Mutating a minibinder against a stage 0 sporulation protein A homolog

The starting design is a 68-residue minibinder that lays its first helix, a loop and several strands against its target, a stage 0 sporulation protein A homolog from Eubacteriales. All structures and binding outcomes here are computed predictions, and none comes from an assay.

Target sequence: MQKIKVLIIEEFKYIADLNVLELKRGGFEVESLYVCSEDAMRQALSFSSYDIILSDNSTPHFNAIQALFTRNELAPKTPFIIVSEDVSPESIKFAMKNSCCAYLLKENLHQLAILVKNIVNRTI

Starting binder sequence: MEVEAKAYIKSAEAFVEGLKKLREAGEIPILILMPPEDDDPDAFNAIFLLKSKGEAEEFLKKLREAMQ

Backbone model:
Amino acid sequence: MQKIKVLIIEEFKYIADLNVLELKRGGFEVESLYVCSEDAMRQALSFSSYDIILSDNSTPHFNAIQALFTRNELAPKTPFIIVSEDVSPESIKFAMKNSCCAYLLKENLHQLAILVKNIVNRTI
Amino acid sequence: MEVEAKAYIKSAEAFVEGLKKLREAGEIPILILMPPEDDDPDAFNAIFLLKSKGEAEEFLKKLREAMQ
């Protein structure tokens, strides 16, 4: 059983809960924190470290771009995955230039644990 | 058991257009973004996770065709 501490940036709690469920289904023992604002993210990163950050790209109040800059400021070595309903050249270019390590479409959320295992095993 | 399909990409625009075409035809694989081995500032490596070497080879062929 692999333990993982996850920060989840998502507007809707039930989607954050689906993220946790997919990680548990993949065999992780999950400790998670759900946040939906920059202030909450800053507090979370100030008080704890995380193994991975999952950030939604479509929140109307705090998008993945703002979250990635906050990660780069407060926890630059923490892997950051963008989870998005869509894909654009601008978001891909932004992700590459700002050290985002993966881009997961929400239609592929059932594969979240596979992706996370690949990413955390790379950083060993 | 994942197999990695790696593609060196020089155009995010062509890549995204290719992915959208493949997405219309079916589910696309998990995508990992990595920096290139060279110093091209517009390039990146796209790594896709698939279930077999055959699927990886077939996917890369379809991706290249979709990006043309």

On the binder's helix, A12, E13 and V16 gather around target P89, while R23 pairs with the target's acidic D86 and E107. From the binder's strands, L33 and F44 rest against target M96, and I32 against target L115. Each variant is compared with the reference, the best design so far, and all mutations are in the binder.

Problem: Loop residue E27 hydrogen-bonds to target N108 and H110. Strand residue L33 touches target M96 and pairs its backbone with target C101. Quick check on E27R/L33R: gain, loss, or wash?

Solution: A predicted wash. R27 keeps only the bond to target H110, and R33 just grazes target C101. The lost contacts seem dispensable in this pose.

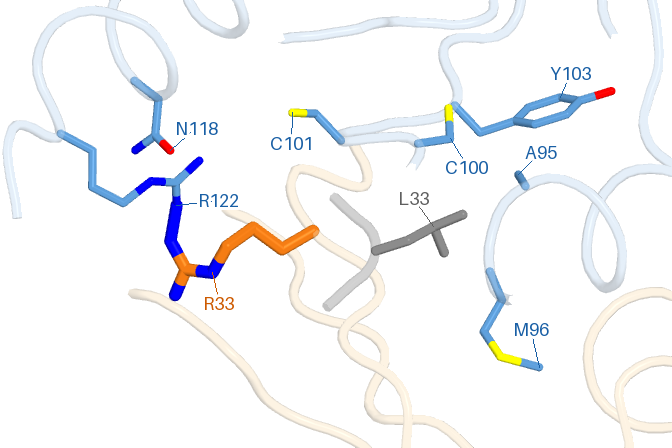
L33R near target M96 and C101, with the old side chain gray, the new one orange and target residues blue. Dashes in these pictures mark polar contacts in a single prediction; some don't hold up in repeat predictions, and the text doesn't count them.

Problem: Binder E13 touches target P89 and forms a salt bridge with K93, while binder V16 lies against target V87, S88 and P89. Could you tell me whether E13I/V16M tends to improve or spoil binding?

Solution: It is predicted to spoil it. Both positions keep their packing partners, but isoleucine cannot form the salt bridge. This pair alone cannot show which mutation is responsible.

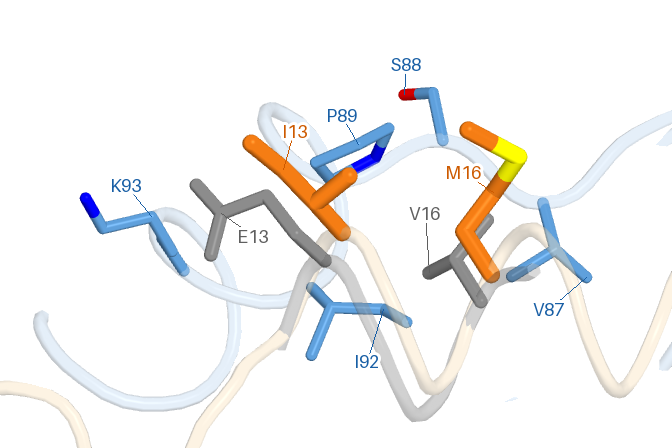
E13I/V16M beside target V87, S88, P89 and K93.

Problem: Besides its salt bridges, binder R23 bonds to the backbone of target E85 and touches L105. Binder loop residue L31 only brushes target A102 and Y103. Suppose R23F/L31V were introduced: what would happen to binding?

Solution: It would probably weaken. F23 merely leans on target E107, and V31 stays marginal. Removing a positive charge from an acidic patch is a plausible cause, though the mutations are not separated.

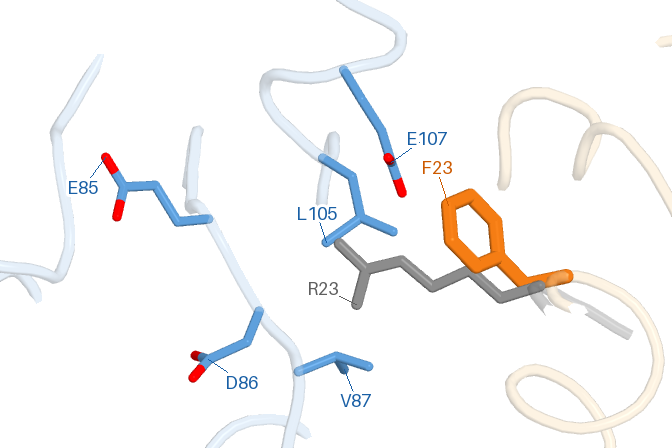
R23F among target E85, D86, L105 and E107.

Problem: F44, on the binder's third strand, sits against target I92 and M96. Does F44N do anything to binding at all?

Solution: Yes, it weakens predicted binding. N44 finds no lasting contact, probably because a small polar amide cannot cover these hydrophobic side chains as the ring does.

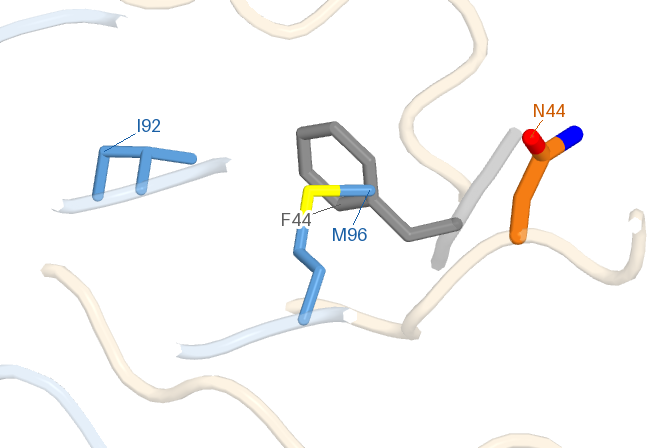
F44N opposite target I92 and M96.

Problem: Binder E13 meets target P89 and K93, and binder L33 meets target M96 and C101. Is E13Y/L33V expected to enhance or reduce affinity?

Solution: It is expected to do neither. Y13 stays on target P89 and hydrogen-bonds to target E90, while V33 makes only glancing contacts. The new bond may offset the lost salt bridge.

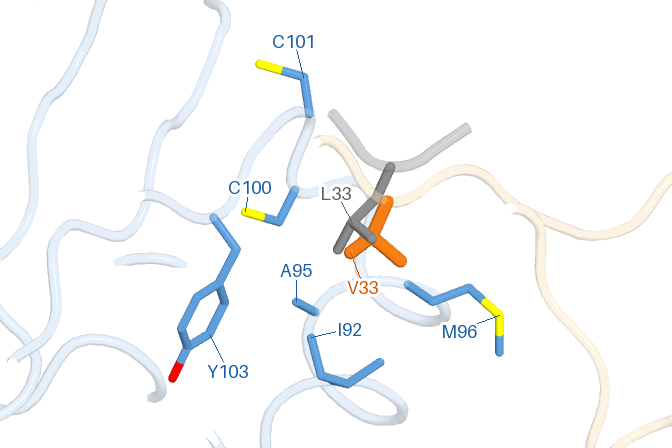
L33V with target I92, M96, C101 and Y103.

Problem: Binder R23 engages the acidic patch, and I47, on the third strand, skims target R122. Would R23K/I47M hurt how the binder sticks?

Solution: No, it likely has no real effect. K23 keeps the salt bridge to target E107, and M47 remains peripheral. Retaining the positive charge may be enough here.

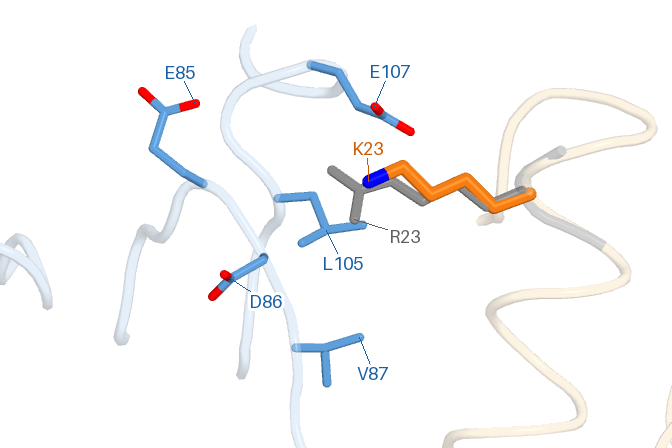
R23K near target E85, D86 and E107.

Problem: Binder R23 forms salt bridges with target D86 and E107. Is R23E a gain, a loss, or a wash?

Solution: A predicted loss. E23 has no stable partner, and the target's acids probably repel it. Together with the lysine and phenylalanine variants, this suggests that the starting pose prefers a positive charge here.

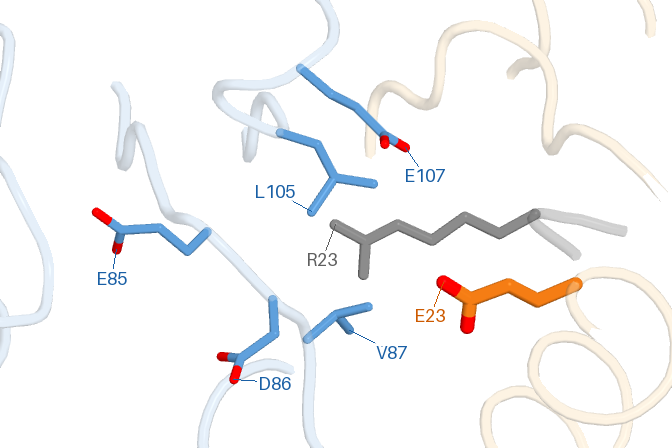
R23E beside target E85, D86 and E107.

Problem: L49, on the binder's third strand, rests on target N118. Could you say whether L49Y tends to improve or spoil binding?

Solution: It seems to do neither in the model. Y49 hydrogen-bonds to target N118 and binder L33 gains backbone pairing with target Y103, but binder R23 lets go of target E85 and D86. These changes may cancel.

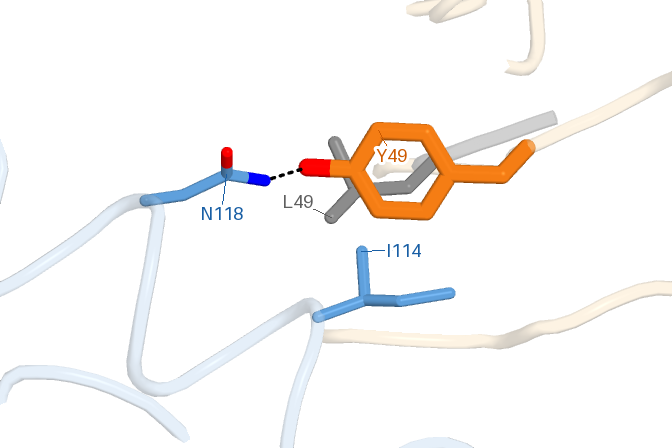
L49Y next to target I114 and N118.

Problem: Binder V16 nestles against target V87, S88 and P89. Suppose V16M were introduced alone: what would happen?

Solution: Binding would probably weaken. M16 trades target S88 for I92, and binder L33 loses its backbone bond to target C101. The longer side chain may fit poorly, which could also account for the E13I/V16M result.

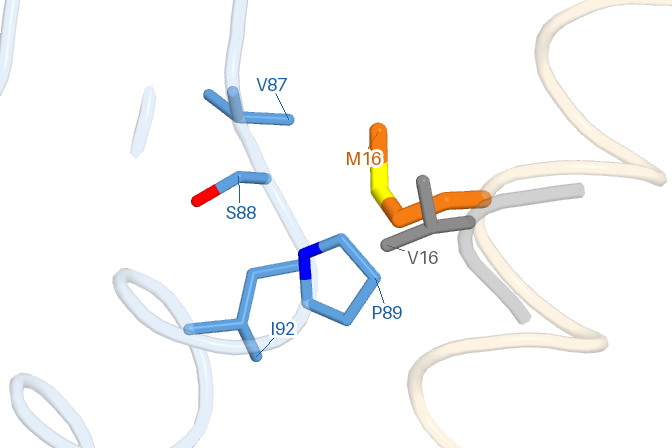
V16M among target V87, S88, P89 and I92.

Problem: L31, in the loop before the binder's second strand, makes only faint contact with target A102 and Y103. Does L31P do anything to binding?

Solution: Yes, it strengthens predicted binding, and this variant becomes the reference. The pose shifts, and the P31 backbone hydrogen-bonds to target N108. Binder I30 gains target L105 and E107, and binder A12 gains target I92, while binder E4 loses its salt bridge to target R122. Proline restricts the backbone and may settle the loop into a shape that suits this placement.

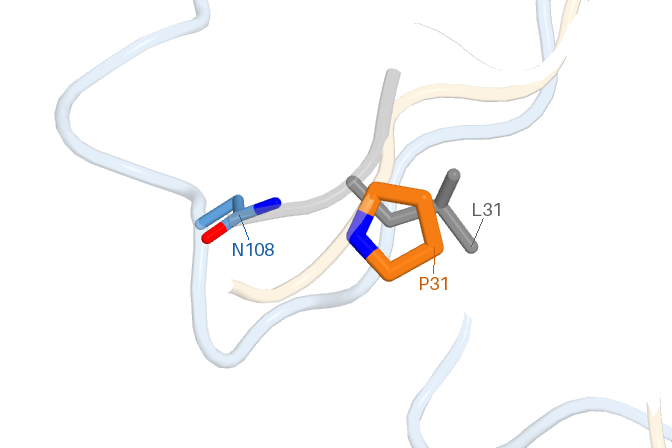
L31P near target N108, with the old binder laid onto the new pose.

Problem: Binder V16 now touches target S88 and P89, and strand residue I32 touches target L104, Q111 and L115. Is V16T/I32M expected to enhance or reduce affinity?

Solution: It is expected to reduce it. T16 keeps only target P89, and M32 only target L115. Both sites seem less snug, so either mutation could be responsible.

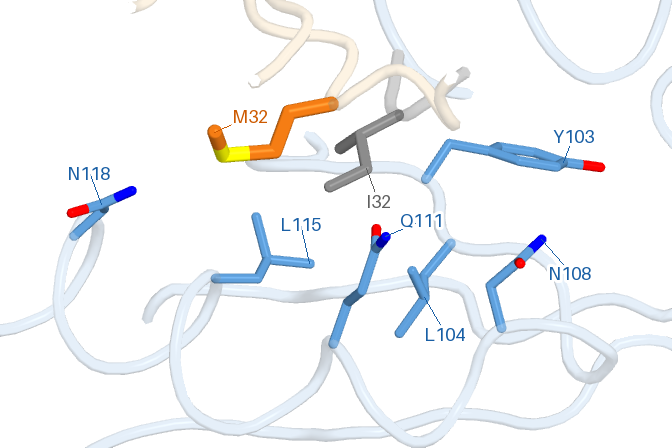
I32M with target L104, Q111 and L115.

Problem: Binder L49 now just grazes target Q111. Would L49K hurt how the binder sticks?

Solution: No, it is predicted to help, and L49K joins L31P in the reference. K49 also just grazes target Q111, so the contacts do not explain the gain.

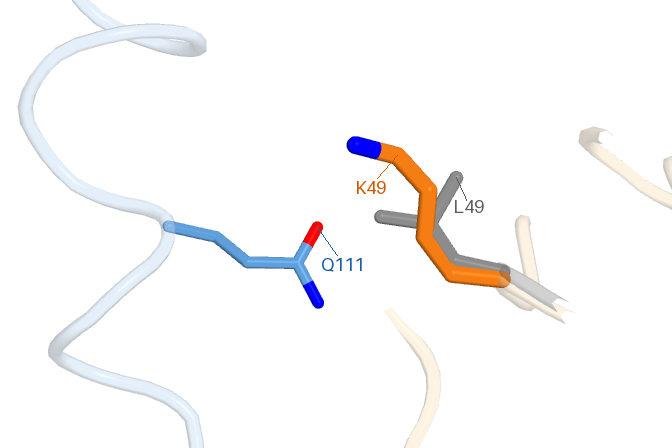
L49K beside target Q111.

Problem: Binder loop residue I30 lies against target L105, E107 and N108, with a backbone bond to the last. Quick check on I30L: gain, loss, or wash?

Solution: A computed wash, so the reference keeps I30. Leucine gives up target L105 but preserves the rest, which is apparently sufficient.

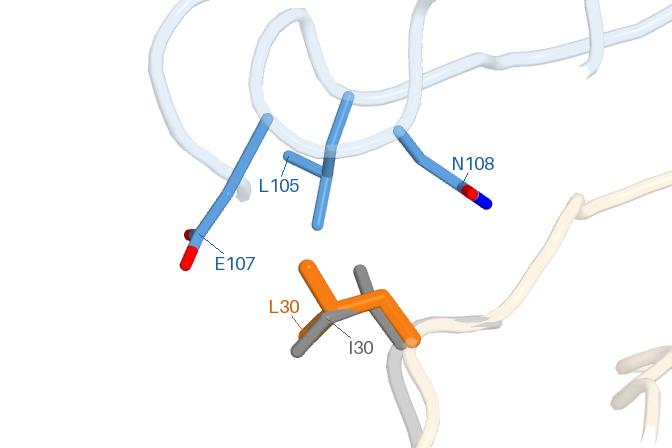
I30L near target L105, E107 and N108.

Problem: Binder I30 meets target L105, E107 and N108, while binder F44 covers target I92 and M96. Could you tell me whether I30V/F44N tends to improve or spoil binding?

Solution: It is predicted to spoil it badly. The pose shifts, V30 moves to target L104, Q111 and L115, and N44 retains only target M96. F44N is unfavorable alone in the starting pose and probably contributes, but the share due to valine is unknown.

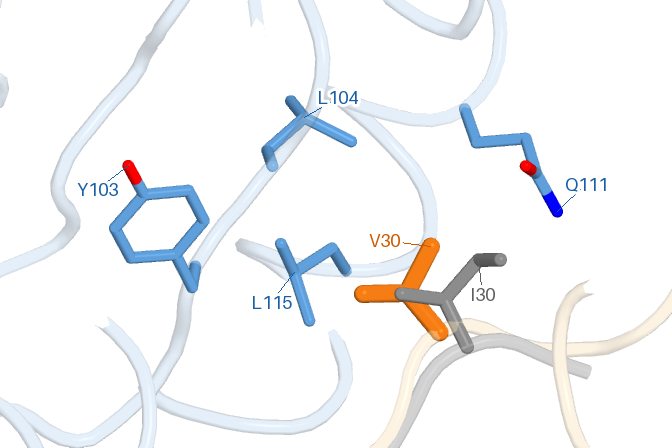
I30V with target L104, Q111 and L115, the old binder laid onto the new pose.

Problem: Binder loop residue I28 has no persistent partner in the reference. Suppose I28N were introduced: what would happen to binding?

Solution: Probably little change, and the reference stands. N28 hydrogen-bonds to target E107 while binder R23 loses its salt bridge to that residue, perhaps an even trade.

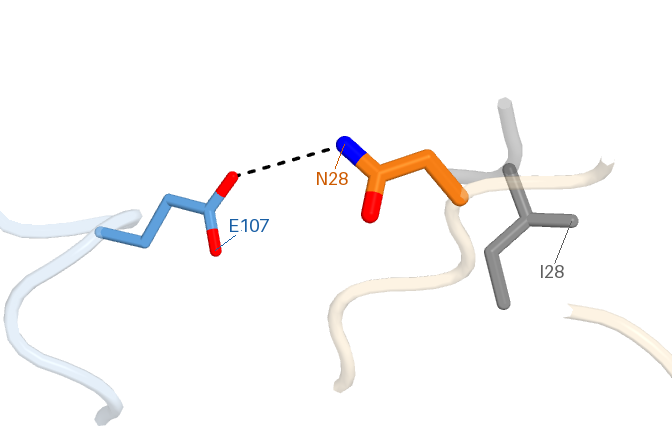
I28N beside target E107.

Problem: Binder L33 now presses against target I92 and Y103 and pairs its backbone with the latter. Does L33S do anything to binding at all?

Solution: Yes, it greatly weakens predicted binding, and no reliable pose emerges. Variants with arginine or valine here are tolerated in the starting pose, so the shifted pose may depend more on leucine, or serine may simply offer too little nonpolar surface.

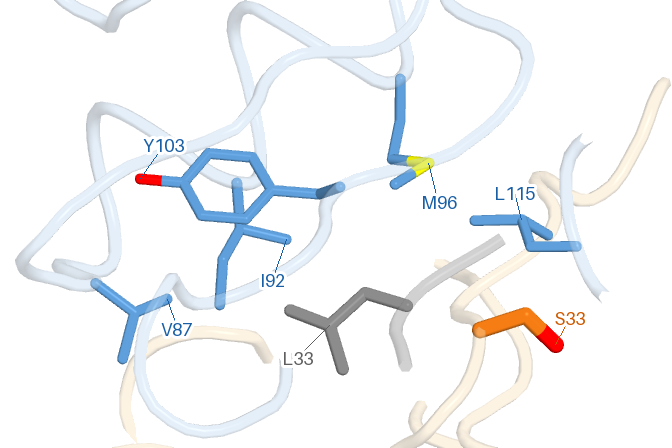
L33S laid onto the earlier design's pose, near target I92, M96 and Y103.

Problem: M34, on the binder's second strand, lightly brushes target M96, C101 and A102. Is M34W expected to enhance or reduce affinity?

Solution: It is expected to reduce it sharply. W34 reaches target L115 and I119, so the contacts alone do not explain the drop. The bulky ring may be hard to accommodate beside the paired strands.

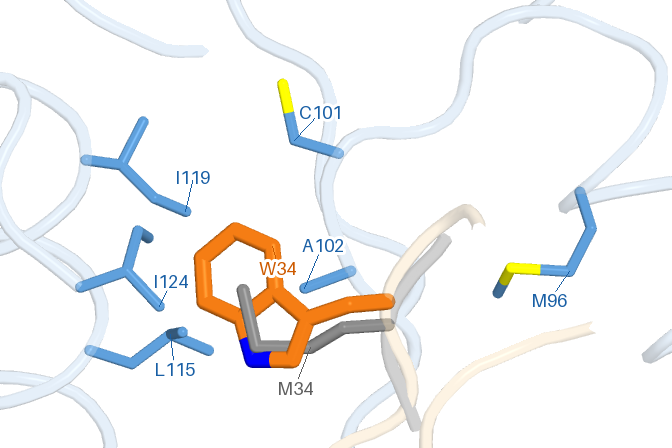
M34W among target C101, A102, L115 and I119.

Problem: Binder A12 tucks against target P89, I92 and K93, and binder V16 against target S88 and P89. Would A12E/V16I hurt how the binder sticks?

Solution: Yes, it is predicted to hurt severely, leaving the binder's placement uncertain. A charged glutamate in alanine's small space is a likely cause, though the larger isoleucine could also crowd the interface.

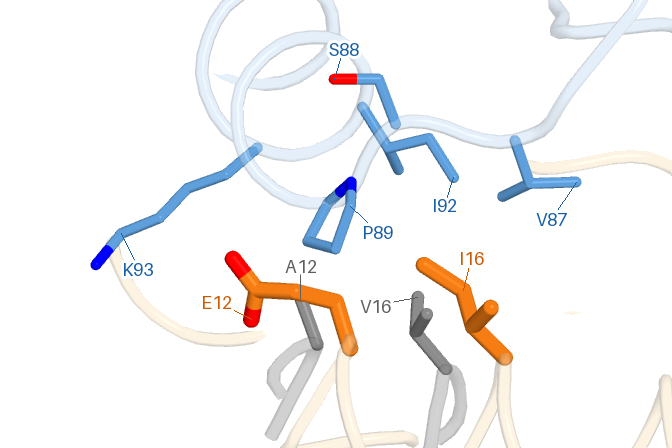
A12E/V16I with target S88, P89, I92 and K93.

Problem: Binder I28 lacks a steady partner, and binder I30 touches target L105, E107 and N108. Is I28N/I30L a gain, a loss, or a wash?

Solution: A predicted gain, and both mutations enter the reference. N28 bonds to target E107, which binder R23 releases, and L30 holds target E107 and N108. Binder P31 gains target L105, and binder E2 bonds to target Q111. Each mutation is neutral alone, so the benefit seems to require both, perhaps through a better-seated loop.

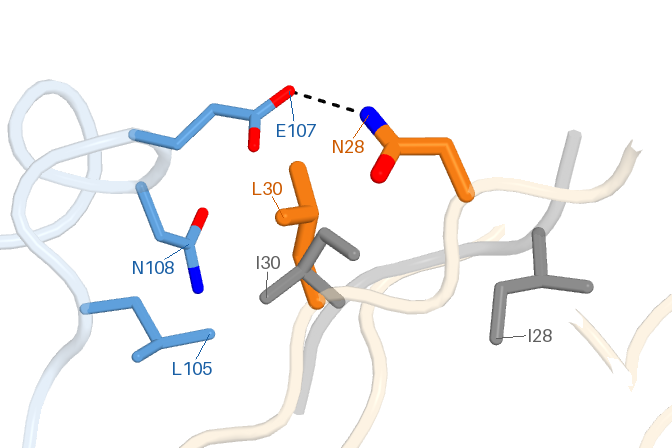
I28N/I30L beside target L105, E107 and N108.

The best design overall is I28N/I30L/L31P/L49K. It is predicted to bind far better than the start, with a confidently modelled interface.

Final binder sequence: MEVEAKAYIKSAEAFVEGLKKLREAGENPLPILMPPEDDDPDAFNAIFKLKSKGEAEEFLKKLREAMQ

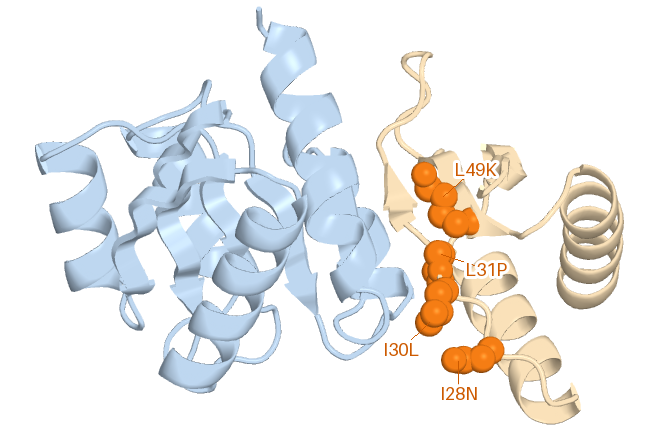
The whole final complex, with the target pale blue, the binder pale orange and side chains that differ from the start as orange spheres.

The predictions favor a binder that covers target P89, I92, M96 and Y103 with well-fitted nonpolar side chains: small A12 and compact V16 on the helix, with L33 and aromatic F44 on the strands. Binder L33 also pairs its backbone with target Y103, and binder I32 extends the packing to target L104 and L115. Along target L105, E107 and N108, the favored binder loop has proline at 31, with asparagine at 28 and leucine at 30 together. Lysine is favored at binder position 49, near target Q111, for unclear reasons. A positive charge at binder position 23 suits the starting pose, although the best design does without its salt bridges.

The predictions argue against small polar residues at binder positions 33 and 44, methionine at 16, glutamate at 23 and tryptophan at 34. They also disfavor A12E/V16I and V16T/I32M, which can be judged only as pairs.